# Side-chain replacements in a minibinder against a DinB family protein

The target was a DinB family protein from Actinomycetes.

Target sequence: MELIASNFDYHRATFLWKCEGLSDAQLRLRPVGSSALTLLGLMRHLQRVERAWFQRTLAGTTPRFHPYRTHVTTDGGEWYDESDATPAKDVYADYLKACEESRQVFAKVTVDLARIVPNPEFGDTDVRFVLQHVIEEYARHVGHADLLREAIDGVTGE

Starting binder sequence: MTKLEKAKQIADEVRDDIPEFVRRMDEIEDELVDEVDRGEATFEEYLAFAKFVIPELKERLRAAAQ

All structures and changes in binding described here were predicted by computation, and none was measured.

## 1. Positions 36 and 37

The first candidate changed the binder's V to Y at position 36 and D to Y at position 37, and predicted binding was greatly reduced. In the starting design, these helix 2 residues had grazed target T62 and formed a salt bridge with target R64, respectively. The candidate could not be placed reliably, perhaps because adjacent rings were too bulky here. The starting design remained the current lead.

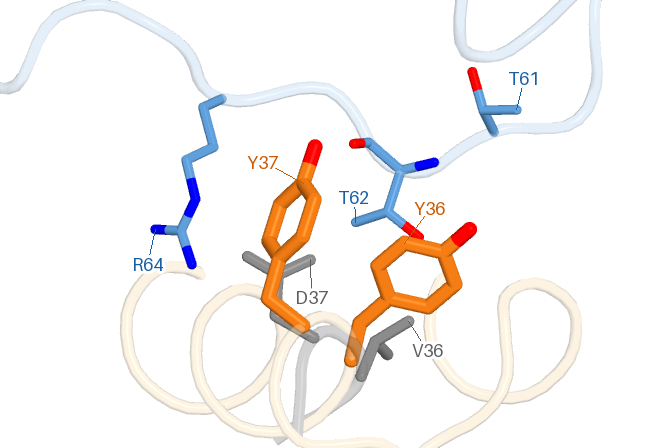
V to Y at position 36 and D to Y at position 37, overlaid on the starting pose, with old side chains gray, new ones orange and target T61, T62 and R64 blue. In every panel, a dashed line is a polar contact in that particular model; only those that persist from model to model count as bonds in the text.

## 2. Positions 46 and 58

With Y to M at position 46 and K to V at position 58, predicted binding was much weaker. On binder helix 3, Y46 had hydrogen-bonded to target R56 and rested against T62 and P63, while K58 had paired with target E121. Neither replacement offered equivalent polar chemistry, which may explain why no dependable complex emerged.

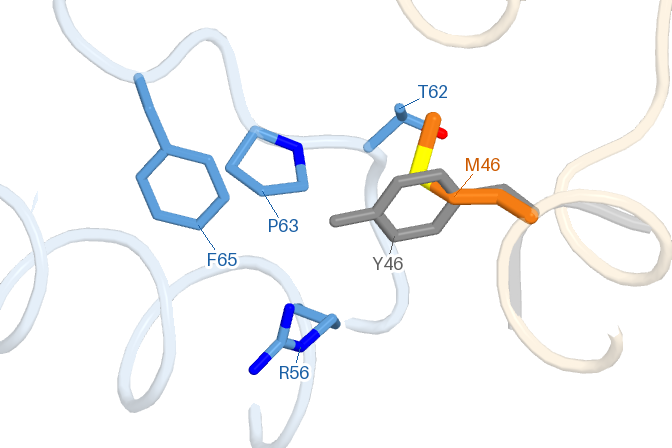
Y to M at position 46, overlaid on the starting pose near target R56, T62, P63 and F65.

## 3. Positions 22 and 43

Changing V to I at position 22 and F to Y at position 43 improved predicted binding. Binder Y43 kept the ring against target G60 and T61, reached P118 and added a hydrogen bond to the R56 backbone. Binder I22, like the valine, only brushed the target, so the new hydroxyl seemed the likelier cause. Both replacements entered the current lead.

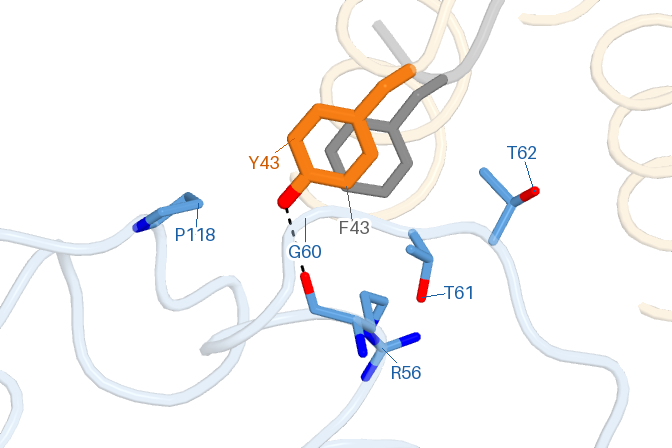
F to Y at position 43, with target R56, G60, T61 and P118.

## 4. Positions 33 and 50

A candidate with V to E at position 33 and A to L at position 50 was expected to be a much weaker binder. Binder E33 added a salt bridge and a backbone hydrogen bond with target R64, and binder L50 reached beyond target P120 to R56. These gains did not explain the result, although burying a charge or crowding the alanine site might have been costly.

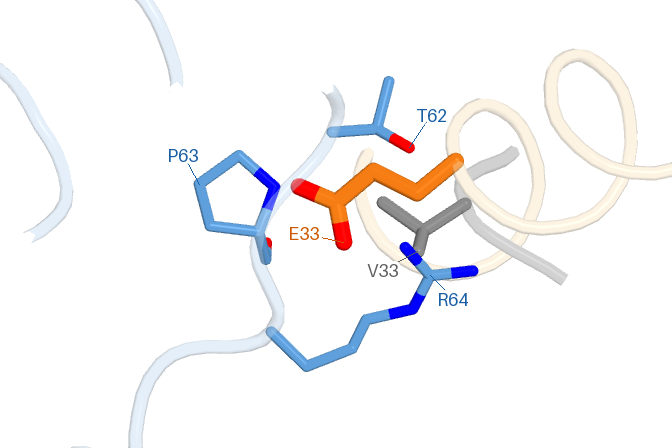
V to E at position 33, with target T62, P63 and R64.

## 5. Positions 36 and 47

Predicted binding was sharply reduced by V to I at position 36 with L to A at position 47. Binder V36 had lain against target T62, and binder L47 against target P118. No reliable pose was found, so lost nonpolar contact at 47 and crowding at 36 remained conjectures.

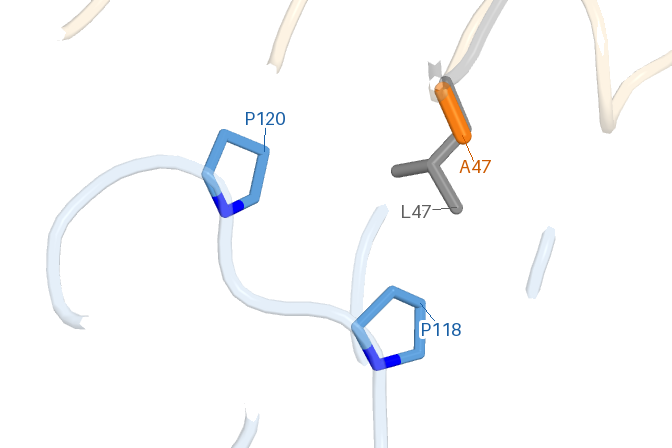
L to A at position 47, overlaid on the lead's pose near target P118 and P120.

## 6. Positions 12 and 29

D to E at position 12 and E to D at position 29 gave stronger predicted binding. The shorter binder D29 traded a hydrogen bond to target H66 for one to Y68, and settled against P67 and Y68. Binder I22 and M25 also gained contact with that tyrosine, although binder D37 and K51 lost their salt bridges. Position 12, on helix 1, made no lasting contact, which suggested that the benefit came from the fit around target Y68. Both replacements were kept.

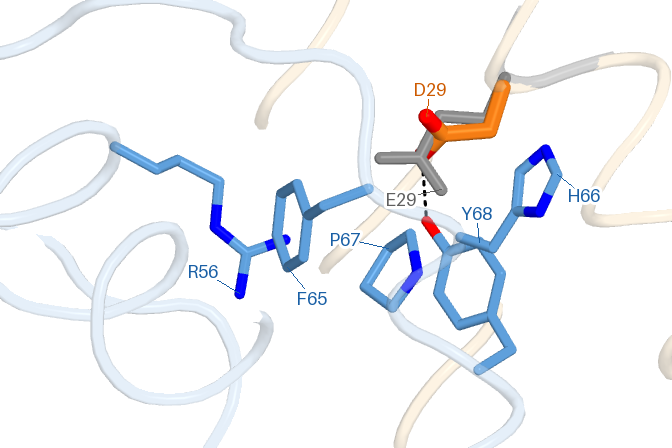
E to D at position 29, with target H66, P67 and Y68.

## 7. Positions 34 and 54

After D to M at position 34 and I to F at position 54, predicted binding was weaker. Binder M34 still touched target R64 but lacked the salt bridge, and binder D30 lost hydrogen bonds with target R64 and H66. Binder F54 met the same partners as the isoleucine. The polar losses may have outweighed gains elsewhere.

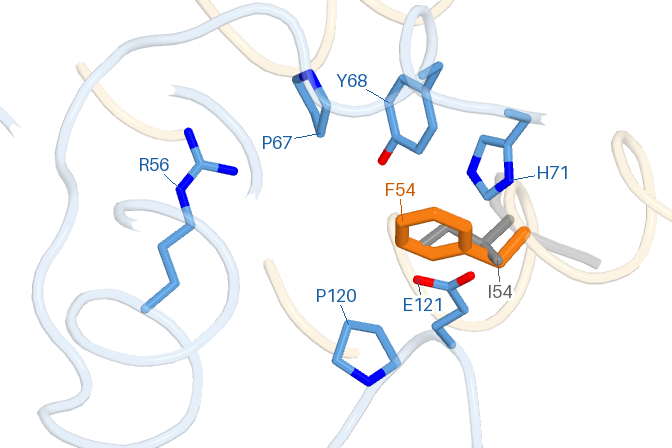
I to F at position 54, with target Y68, P120 and E121.

## 8. Positions 47 and 61

The next candidate carried L to I at position 47 and L to N at position 61, and predicted binding was improved. Binder I47 retained target P118 and P120 and also reached R56. The amide of binder N61 hydrogen-bonded to the backbone of target H71, where leucine had only made packing contact. Binder K51 also regained its salt bridge with target D124. Either replacement could have been responsible, and the candidate became the current lead.

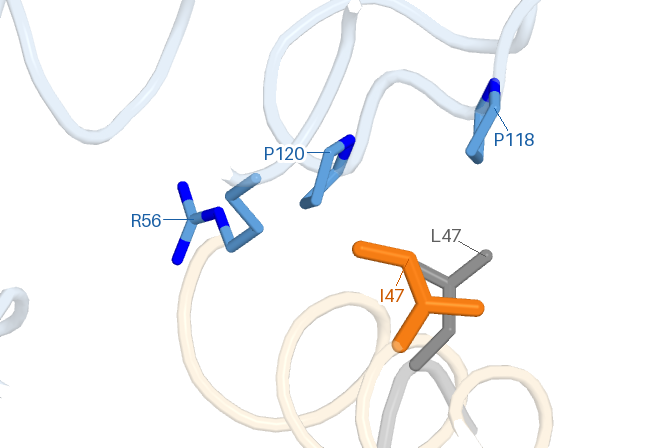
L to I at position 47, with target R56, P118 and P120.

## 9. Positions 22 and 51

I to T at position 22 with K to W at position 51 reduced predicted binding. The smaller binder T22 no longer reached target V72, and binder W51 touched target N119 but gave up the charge pair with D124. Binder I47 also lost both target prolines, suggesting that the indole disturbed packing along this loop.

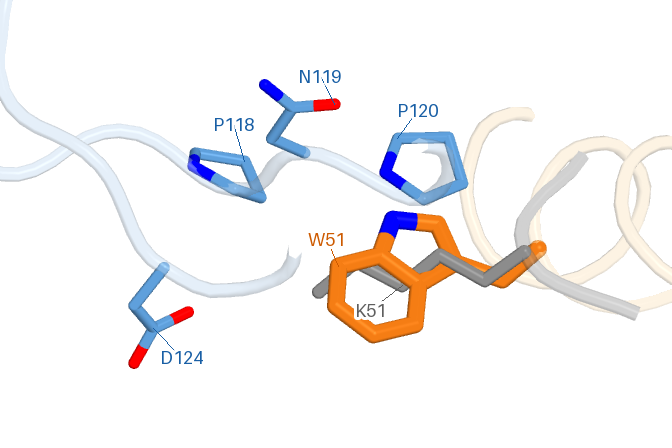
K to W at position 51, with target P118, N119, P120 and D124.

## 10. Positions 34 and 50

With D to K at position 34 and A to I at position 50, the candidate was expected to be a weaker binder. Binder K34 put a positive charge beside target R64, probably turning attraction into repulsion, and binder D30 again lost its hydrogen bonds. Binder I50 reached target R56 while binder I47 lost it, possibly through crowding.

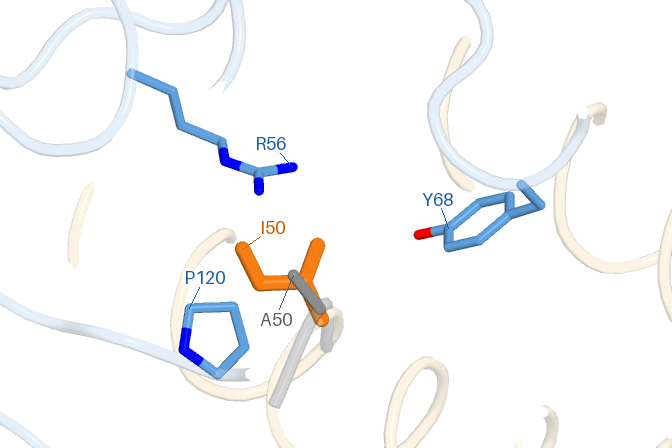
A to I at position 50, with target R56, Y68 and P120.

## 11. Positions 47 and 49

I to Q at position 47 and F to E at position 49 left predicted binding weaker. Binder Q47 kept target P118 but lost R56 and P120. Binder E49 gained a hydrogen bond to target Y68, while binder D29 lost its own. Nonpolar packing had apparently been sacrificed for a mere exchange of polar partners.

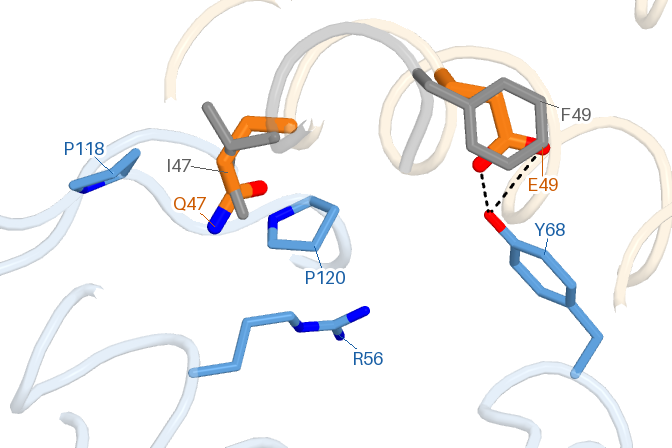
I to Q at position 47 and F to E at position 49, with target R56, Y68, P118 and P120.

## 12. Positions 22 and 43

Combining I to K at position 22 with Y to S at position 43 greatly reduced predicted binding. Binder K22 left target Y68, R69 and V72 for E78. Binder S43 only skimmed the target, its hydroxyl presumably held too close to the helix to reach the target R56 backbone. Binder M25, D26 and D29 lost contacts too.

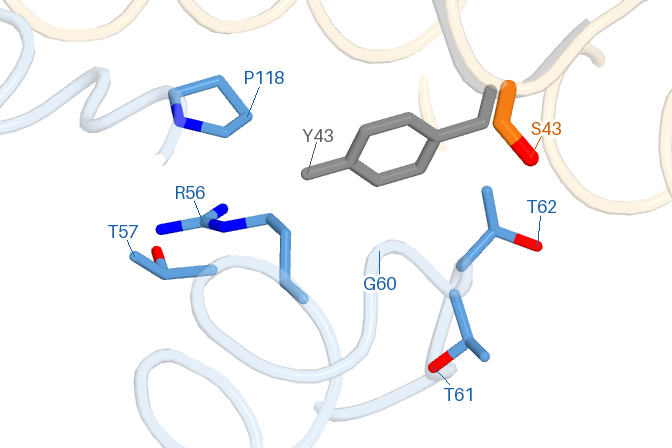
Y to S at position 43, with target R56, G60, T62 and P118.

## 13. Positions 29 and 43

For D to W at position 29 with Y to R at position 43, predicted binding was far weaker. Binder W29 lay against target F65, abandoning P67 and Y68. Binder R43 hydrogen-bonded to the backbone of target R56 and G60 but lost T61 and P118. Those bonds seemingly could not offset the disrupted packing.

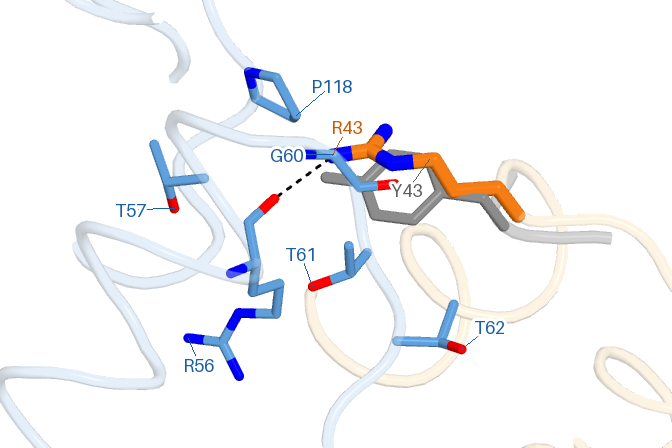
Y to R at position 43, with target R56, G60, T61 and P118.

## 14. Positions 54 and 58

I to D at position 54 and K to Y at position 58 sharply reduced predicted binding. Binder I54 had nestled among target Y68, H71, P120 and E121, and binder K58 had paired with that glutamate. No trustworthy pose emerged, plausibly because an acid entered a largely nonpolar site near target E121 just as the compensating lysine disappeared.

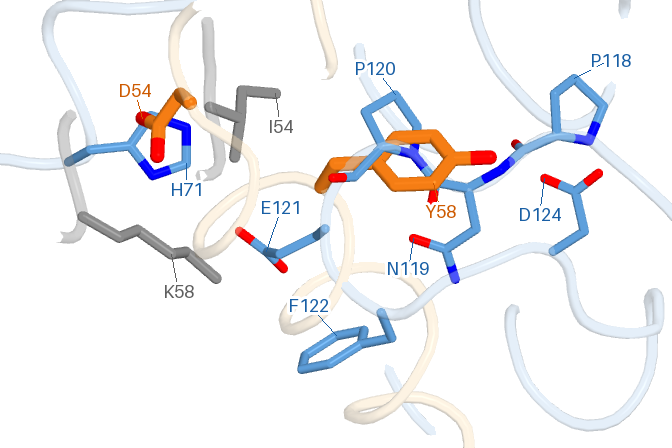
I to D at position 54 and K to Y at position 58, overlaid on the lead's pose near target H71, P120 and E121.

## 15. Positions 36 and 57

The candidate bearing V to E at position 36 and L to K at position 57 was expected to be a far weaker binder. Binder V36 had covered target T62, and binder L57 the rings of target Y68 and H71. Charged groups would probably have been costly to bury there, and the candidate's placement was uncertain.

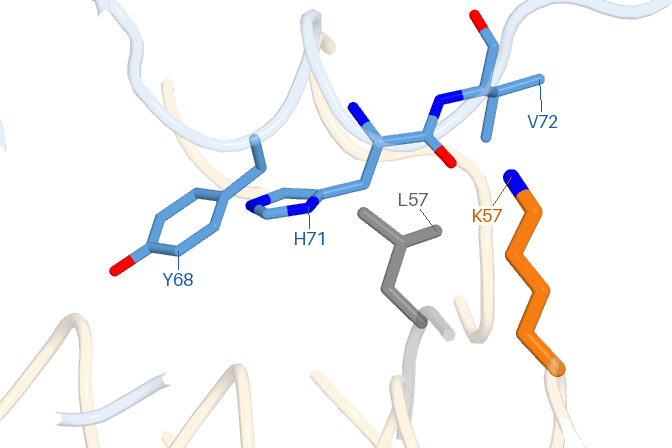
L to K at position 57, overlaid on the lead's pose near target Y68, H71 and V72.

## 16. Positions 43 and 55

Following Y to W at position 43 and P to L at position 55, predicted binding was much weaker, with no well-defined complex. Tryptophan added bulk and lacked the hydroxyl suited to the target R56 backbone. Binder P55 had scarcely met target P120, but removing a proline might have reshaped helix 3.

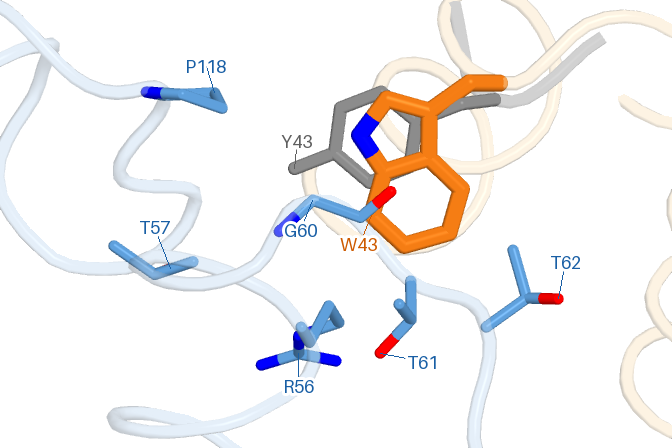
Y to W at position 43, overlaid on the lead's pose near target R56, G60, T61 and P118.

## 17. Positions 43 and 46

Y to D at position 43 together with Y to F at position 46 greatly reduced predicted binding. No credible pose was obtained. Aspartate probably could not replace the ring against target G60, T61 and P118, though losing the hydroxyl of binder Y46, beside target R56, may also have mattered.

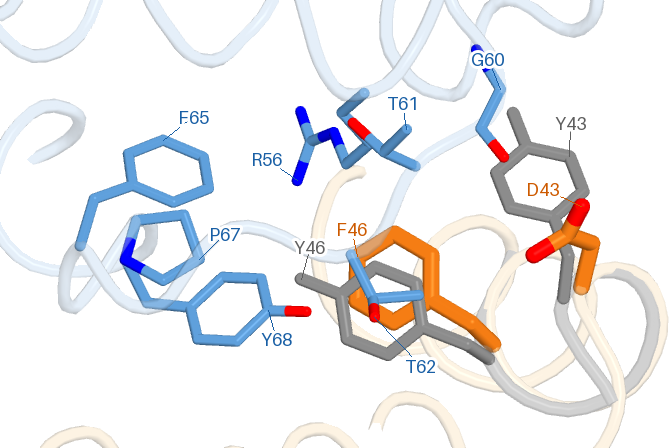
Y to D at position 43 and Y to F at position 46, overlaid on the lead's pose near target R56, G60, T61 and T62.

## 18. Positions 33 and 46

With V to N at position 33 and Y to I at position 46, predicted binding was far weaker. Binder V33 had rested on target T62 and R64, and binder Y46 on target R56 and T62. The candidate could not be positioned with confidence, perhaps because a polar amide and a shorter branched chain covered this surface poorly.

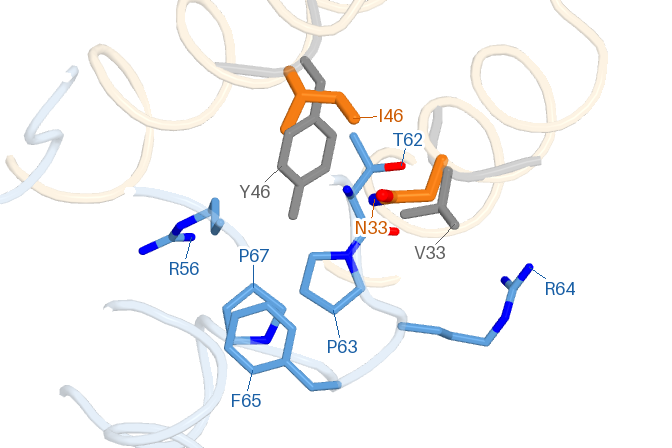
V to N at position 33 and Y to I at position 46, overlaid on the lead's pose near target R56, T62 and R64.

## The resulting design and what the predictions favored

Candidate 8 was the best overall, with much stronger predicted binding than the start. It carried E12, I22, D29, Y43, I47 and N61, accumulated from candidates 3, 6 and 8. All other replacements were discarded.

Final binder sequence: MTKLEKAKQIAEEVRDDIPEFIRRMDEIDDELVDEVDRGEATYEEYIAFAKFVIPELKERNRAAAQ

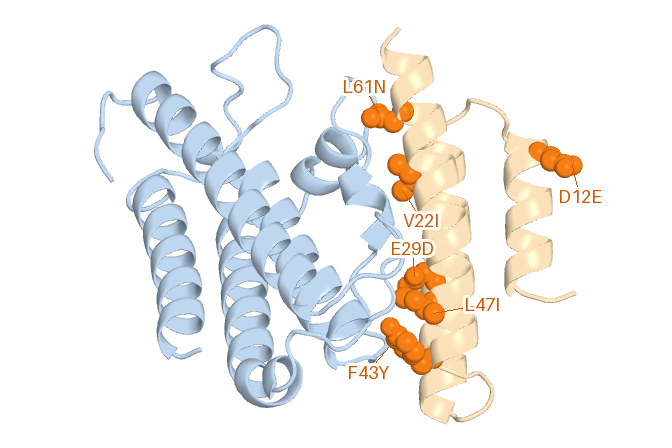
The final complex, with the target pale blue, the binder pale orange and side chains that differ from the start as orange spheres.

Because replacements came in pairs, preferences at single positions remained inferences. On binder helix 3, the predictions favored tyrosine at 43, combining ring packing with a hydrogen bond to the target R56 backbone, and tyrosine at 46. They also favored isoleucine at 47 and a small residue at 50 against the target's P118–P120 loop. Nonpolar side chains at binder positions 22, 25, 49, 53, 54 and 57 surrounded target Y68, while valines at 33 and 36 covered target T62.

Around this packing, the favored polar groups had specific partners. Binder D29 hydrogen-bonded to target Y68, and binder N61 to the target H71 backbone. Binder acids at 26, 30 and 34 faced target R69 and R64, and binder lysines at 51 and 58 faced target D124 and E121.

The predictions disfavored candidates that put charges into the nonpolar patches, set a positive charge beside target R64, enlarged binder position 36 or 50, or gave up either interface tyrosine.